Side-chain changes in a minibinder modelled against a Cytophagales DUF5655 protein

The starting design is a 70-residue helical minibinder that rests mainly on the strands and an adjoining loop of its target, a DUF5655 domain-containing protein from Cytophagales.

Target sequence: MTTVLDGFLNIIKEYTIIQDREDHKIRENKIKIIFSDSTILEATEIEIFSLKKRKYSYQWMDSNFQLLIRWDNALHHKHISSFPHHKHISDEKNIFDSHDISLKEVLEAISAKIKSQSAPPYST

Starting binder sequence: DRLKEYADIEGMSEKELREKIEKAEEKVGKESLDAFVKARKKEAGLDLDEEEDRPFYAVLLIRMLEDLAQ

Predicted structure:
């Protein structure tokens, strides 16, 4: 899990590994990342090898812990065409299609948003 | 009723699972155990009314109980 962060160190202020477990049945990863703009990502990945399935939750929040975007595959939204994969934007009830997203892809999306917000305005 | 299902998934008896729950409850207290279980389900995004999520919960529950009992 931490090797993926090597490509994003320019936007990461600090990170904490909360869970890093792997045995013959399960892989669990949980990490908290604070970005250079003080936003926060809580990333959880759980894989049970015998079931050949993974559960994930990538929750991006502002510095006051208010939701920006959460990507997850919880089985709550069966009517969405991308079921079980979905994202919540700005509010738990604002649910949109997604895909089986990776932590790398989430970091790419966050990086793009942080970099676009830090770009200087044009002046004439 | 679901304890038997979770025990079956993990290849133990319902009695063995109840004993693990009791040991963890003795170690951390009932209120703390209930809070840990609730937090674990939320973290993993599990809905136990969904049959597909029950195997995930069974594996995670037993590991959590073993961790708490240490």

The binder's fourth helix lays Phe56, Val59 and Leu60 over a hydrophobic patch formed by the target's Ile26, Ile46 and Ile48. Around it, acidic binder residues pair with target lysines and an arginine, while the binder's Arg40 and Arg63 meet the target's Glu28 and Asp23. All structures and outcomes described here are model predictions, untested by experiment. Each candidate is made from, and compared with, the best design so far, called the parent.

The first candidate changes Val59 to Ile, and modelled binding holds steady. In the fourth helix, valine touches the target's Ile48, and the longer isoleucine reaches Ile26 as well. The added contact brings no evident benefit, so Val59 stays.

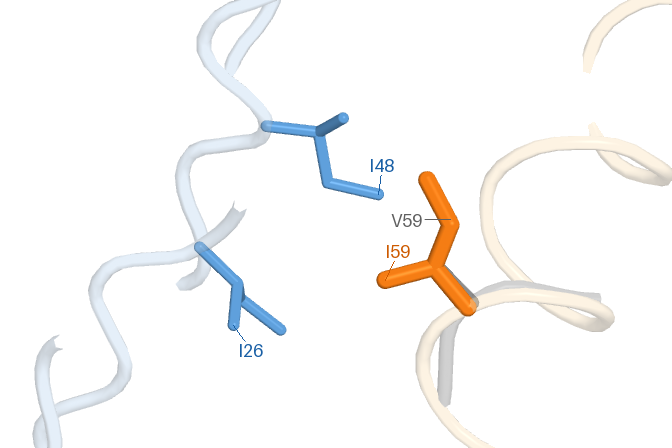
Val59 to Ile beside target Ile26 and Ile48, with the old side chain gray, the new one orange and target residues blue. These views use one predicted model apiece and draw its polar contacts as dashes; the text follows the consensus of the predictions, so the two can differ.

With Asp67 changed to Glu, the binder is likely on par with the parent. Both acids form a salt bridge from the fourth helix to the target's Arg21, whose flexible side chain presumably accommodates either length. Asp67 is retained.

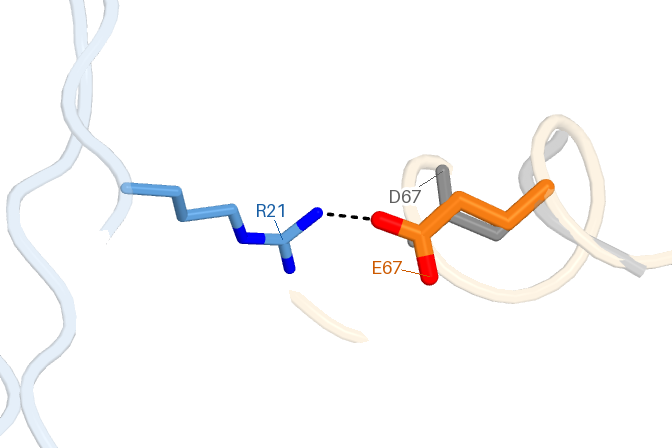
Asp67 to Glu, shown with target Arg21.

For Glu43 to Asp, we would expect stronger binding than the parent's. This third-helix residue keeps its salt bridge to the target's Lys30 but stops touching Thr44. A shorter acid may pair at less cost in flexibility, although the contacts alone do not explain the gain. This candidate becomes the parent.

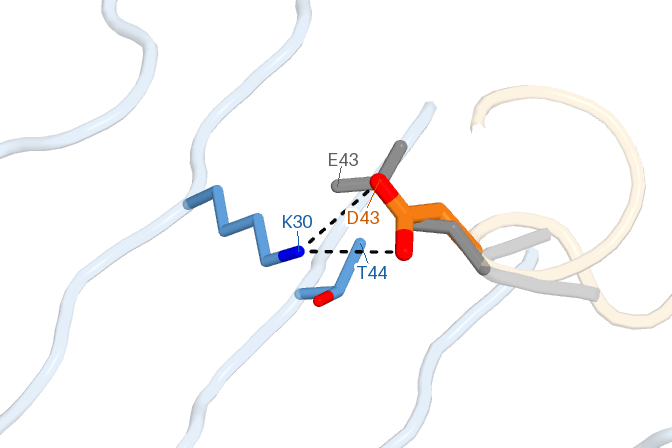
Glu43 to Asp, shown with target Lys30 and Thr44.

Mutating Asp43 to Ala appears, in the model, to impair binding. Alanine cannot pair with the target's Lys30, and the binder's Glu50 also loses its bridge to target Lys78. New packing by the binder's Leu46 seems not to compensate in this parent, and Asp43 stays.

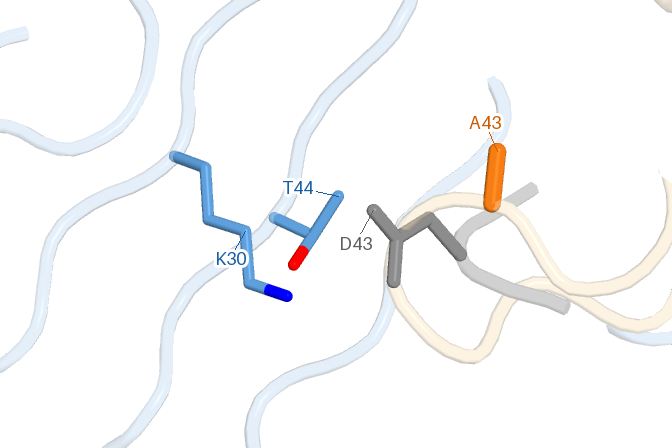
Asp43 to Ala, shown with target Lys30 and Thr44.

The next candidate combines Leu60 to Ile with Arg63 to Trp, and predicted affinity falls sharply. No reliable bound arrangement emerges. In the parent, Leu60 rests on the target's Ile46, and Arg63 pairs with Asp23 despite the nearby positive charges of Arg21 and Lys25. Tryptophan cannot form that bridge, but the two mutations cannot be judged separately here, and neither is kept.

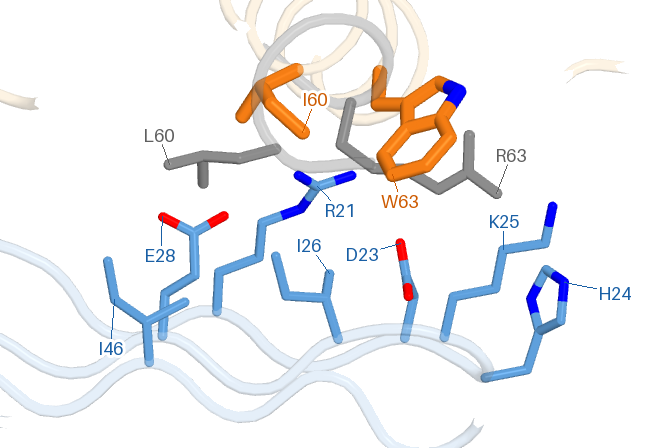
Arg63 to Trp and Leu60 to Ile, overlaid on the parent's pose near target Arg21, Asp23, Lys25, Ile26 and Ile46.

With Leu60 changed to Tyr, the candidate is predicted to outperform the parent. Where leucine touches only the target's Ile46, tyrosine also covers Ile26 and Glu28, and hydrogen-bonds to the latter. A ring with a polar tip plausibly suits this edge of the hydrophobic patch. Tyr60 is carried forward.

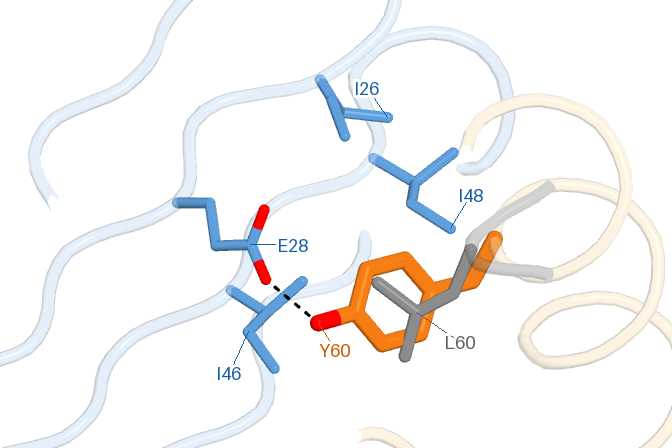
Leu60 to Tyr, shown with target Ile26, Glu28, Ile46 and Ile48.

When Ala44 becomes Leu, computed binding stays level. Alanine, in the third helix, only grazes the target, whereas leucine settles against its Thr44, Ile46, Lys55 and Tyr56. The backbone of the binder's Gly45 gains a hydrogen bond to target His76, but Tyr60 loses its bond to target Glu28. Such gains and losses may cancel, and the parent is unchanged.

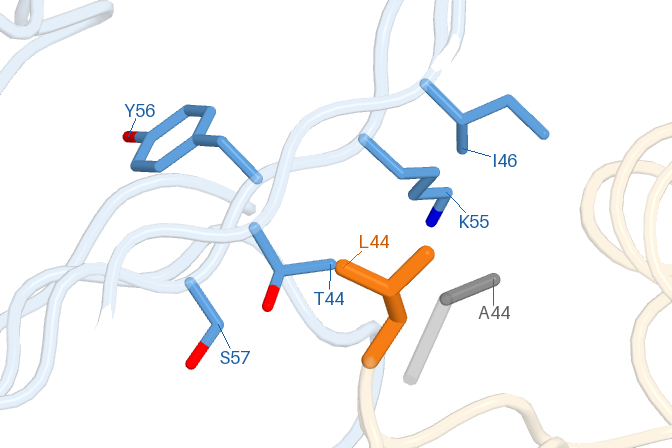
Ala44 to Leu, shown with target Thr44, Ile46, Lys55, Tyr56 and Ser57.

Pairing Ala44 to Leu with Tyr60 to Ile gives a binder that is likely tighter than the parent. Leu44 makes the same contacts as before, while Ile60 touches only the target's Ile46. Since this candidate differs from the previous one only at position 60, isoleucine seems the better companion for Leu44, perhaps because a compact residue shares target Ile46 with it more easily. Both mutations enter the parent.

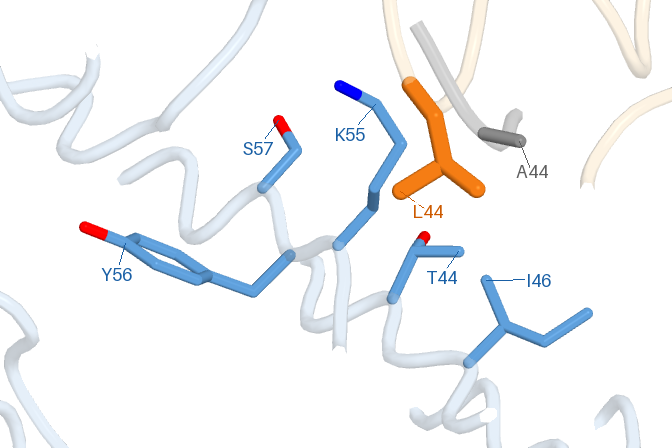
Ala44 to Leu in the double mutant, shown with target Thr44, Ile46, Lys55, Tyr56 and Ser57.

For Asp47 to Gln together with Arg63 to Leu, we would expect far weaker binding. The model cannot place this candidate with confidence. Asp47, in a binder loop, hardly meets the target's His76, whereas Arg63 lies against Arg21 and Ile26 and pairs with Asp23. Losing the arginine is the likelier cause, though it is never mutated alone. The parent stands.

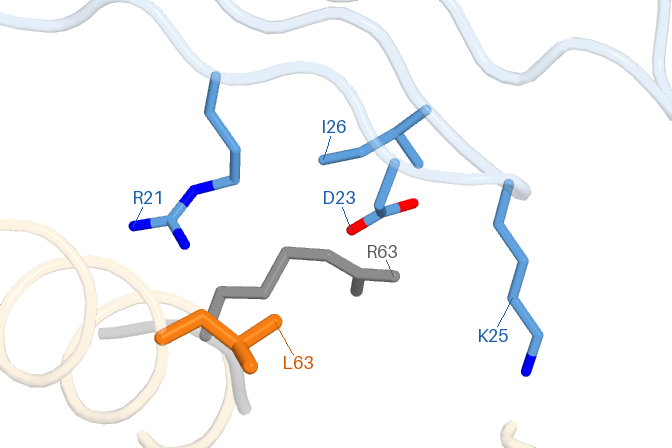
Arg63 to Leu, overlaid on the parent's pose with target Arg21, Asp23, Lys25 and Ile26.

Changing Ile60 to Asp appears to impair modelled binding severely. Again no dependable complex is found. A carboxylate would replace the hydrocarbon on the target's Ile46 and lie near the acidic Glu28, so both desolvation and repulsion probably count against it. Ile60 remains.

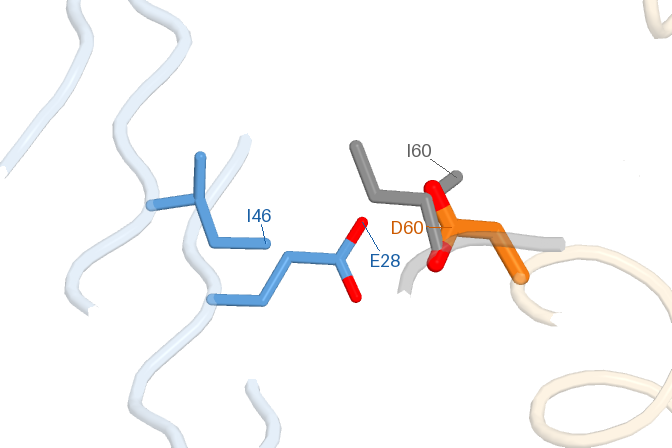
Ile60 to Asp, overlaid on the parent's pose with target Glu28 and Ile46.

Glu50 to Ile leaves predicted affinity flat. This loop residue still leans on the target's Leu75 but gives up its salt bridge to Lys78, which suggests that the bridge contributes little. The mutation is not adopted.

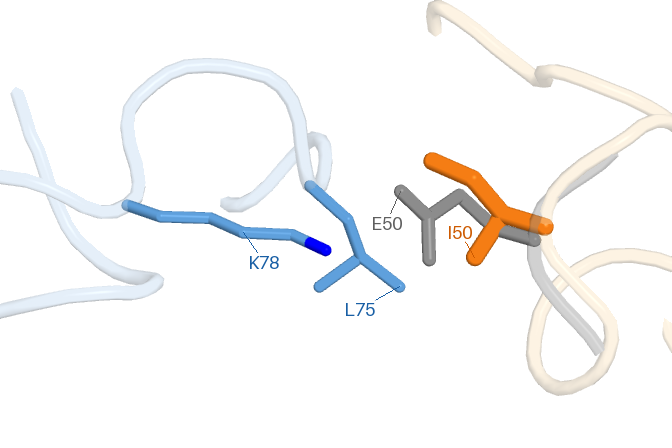
Glu50 to Ile, shown with target Leu75 and Lys78.

A candidate with Glu50 to Gln and Ile60 to Met is predicted to match the parent. Glutamine keeps the contact with the target's Leu75 and turns the Lys78 bridge into a hydrogen bond, while methionine takes over the packing on Ile46. The binder's Glu10 also parts from target Lys25 without apparent net cost. Neither mutation is carried forward.

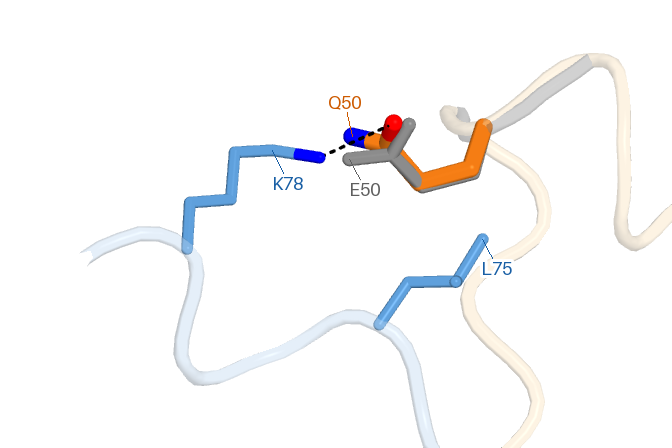
Glu50 to Gln, shown with target Leu75 and Lys78.

When Asp43 to Ala is repeated in the present parent, modelled binding holds steady. The bridge to the target's Lys30 disappears, and alanine merely brushes Ser57. This mutation was unfavorable earlier, so the neighboring Leu44 may now anchor the third helix well enough to make the bridge dispensable. Asp43 is retained.

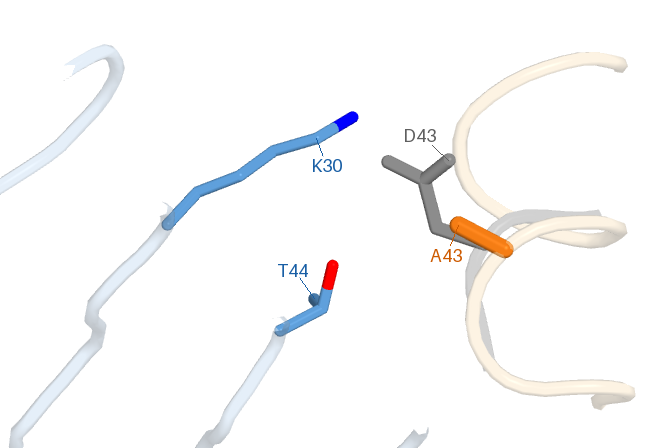
Asp43 to Ala in the later parent, shown with target Lys30 and Thr44.

With Glu10 changed to Ile and Ile60 to Tyr, the binder is likely much looser than the parent. The first helix loses its salt bridge to the target's Lys25, and Tyr60 contacts only Ile46, without a hydrogen bond to Glu28. The binder's Arg63 leaves target Ile26 and gains a bridge to Glu28. Tyrosine has already seemed less suited than isoleucine alongside Leu44, but each mutation's share of the loss is uncertain. Both are discarded.

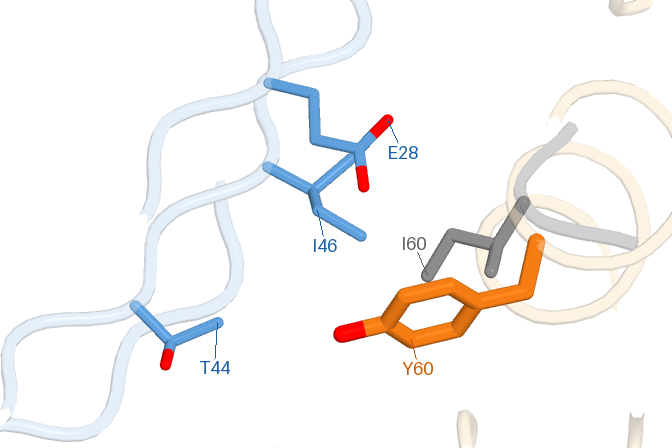
Ile60 to Tyr, shown with target Glu28, Thr44 and Ile46.

For Leu44 to Gln, we would expect binding far below the parent's. The candidate has no convincing docked position. Glutamine is similar in size to leucine, but would press a polar amide against the target's Ile46 and Tyr56. Since even alanine supports a modelled complex, burying that amide is the probable difficulty. Leu44 stays.

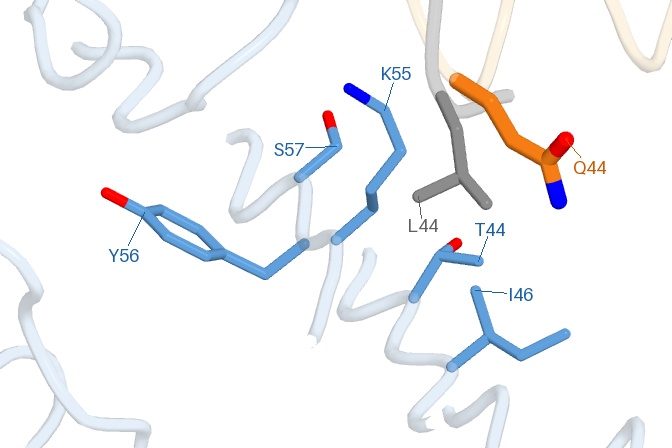
Leu44 to Gln, overlaid on the parent's pose with target Thr44, Ile46, Lys55, Tyr56 and Ser57.

Mutating Asp53 to Asn appears to impair predicted binding. In the fourth helix, aspartate bridges to the target's Lys55 and touches Leu75, whereas asparagine keeps only a hydrogen bond to the lysine. The two are nearly identical in shape, so the charge probably matters. Asp53 is kept.

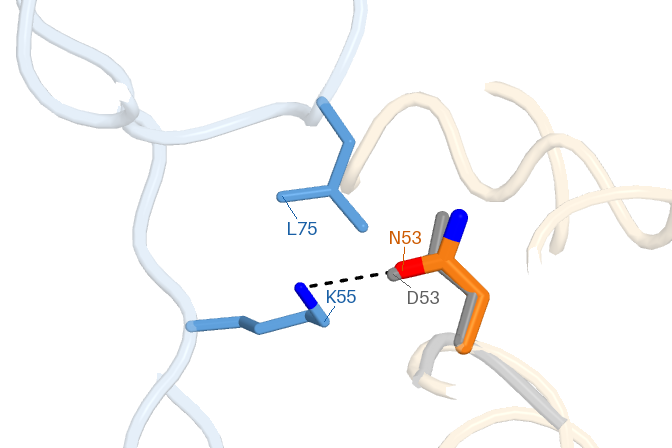
Asp53 to Asn, shown with target Lys55 and Leu75.

The best design overall carries Glu43 to Asp, Ala44 to Leu and Leu60 to Ile. Its interface is modelled with confidence, and it is predicted to bind far better than the starting design.

Final binder sequence: DRLKEYADIEGMSEKELREKIEKAEEKVGKESLDAFVKARKKDLGLDLDEEEDRPFYAVILIRMLEDLAQ

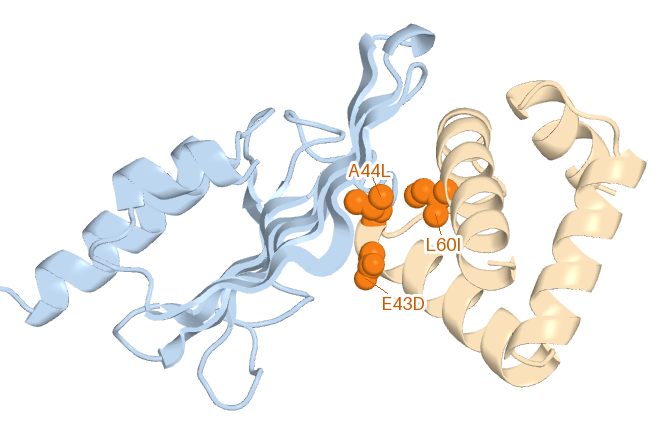
The final complex, with the target pale blue, the binder pale orange and side chains that differ from the start as orange spheres.

The predictions favor a binder that covers the target's isoleucine patch with hydrophobic side chains and meets the surrounding charges with opposite ones. The binder's Leu44, Phe56 and Ile60 converge on target Ile46, with valine or isoleucine at position 59 alongside, although Phe56 is never varied. The preference at position 60 depends on context: tyrosine does well with Ala44, and isoleucine does better with Leu44.

Among the binder's charged residues, the predictions favor Asp53 opposite target Lys55 and, less certainly, Arg63 opposite target Asp23. Aspartate is preferred to glutamate at position 43, though its charge matters less in the later parent, while position 50 tolerates neutral residues and position 67 accepts either acid. The changes to avoid are a polar amide at position 44, an acid at position 60 and loss of the charge at position 53. Hydrophobic replacements for Arg63 or Glu10 also warrant caution, since they occur only in double mutants that fare very poorly in the model.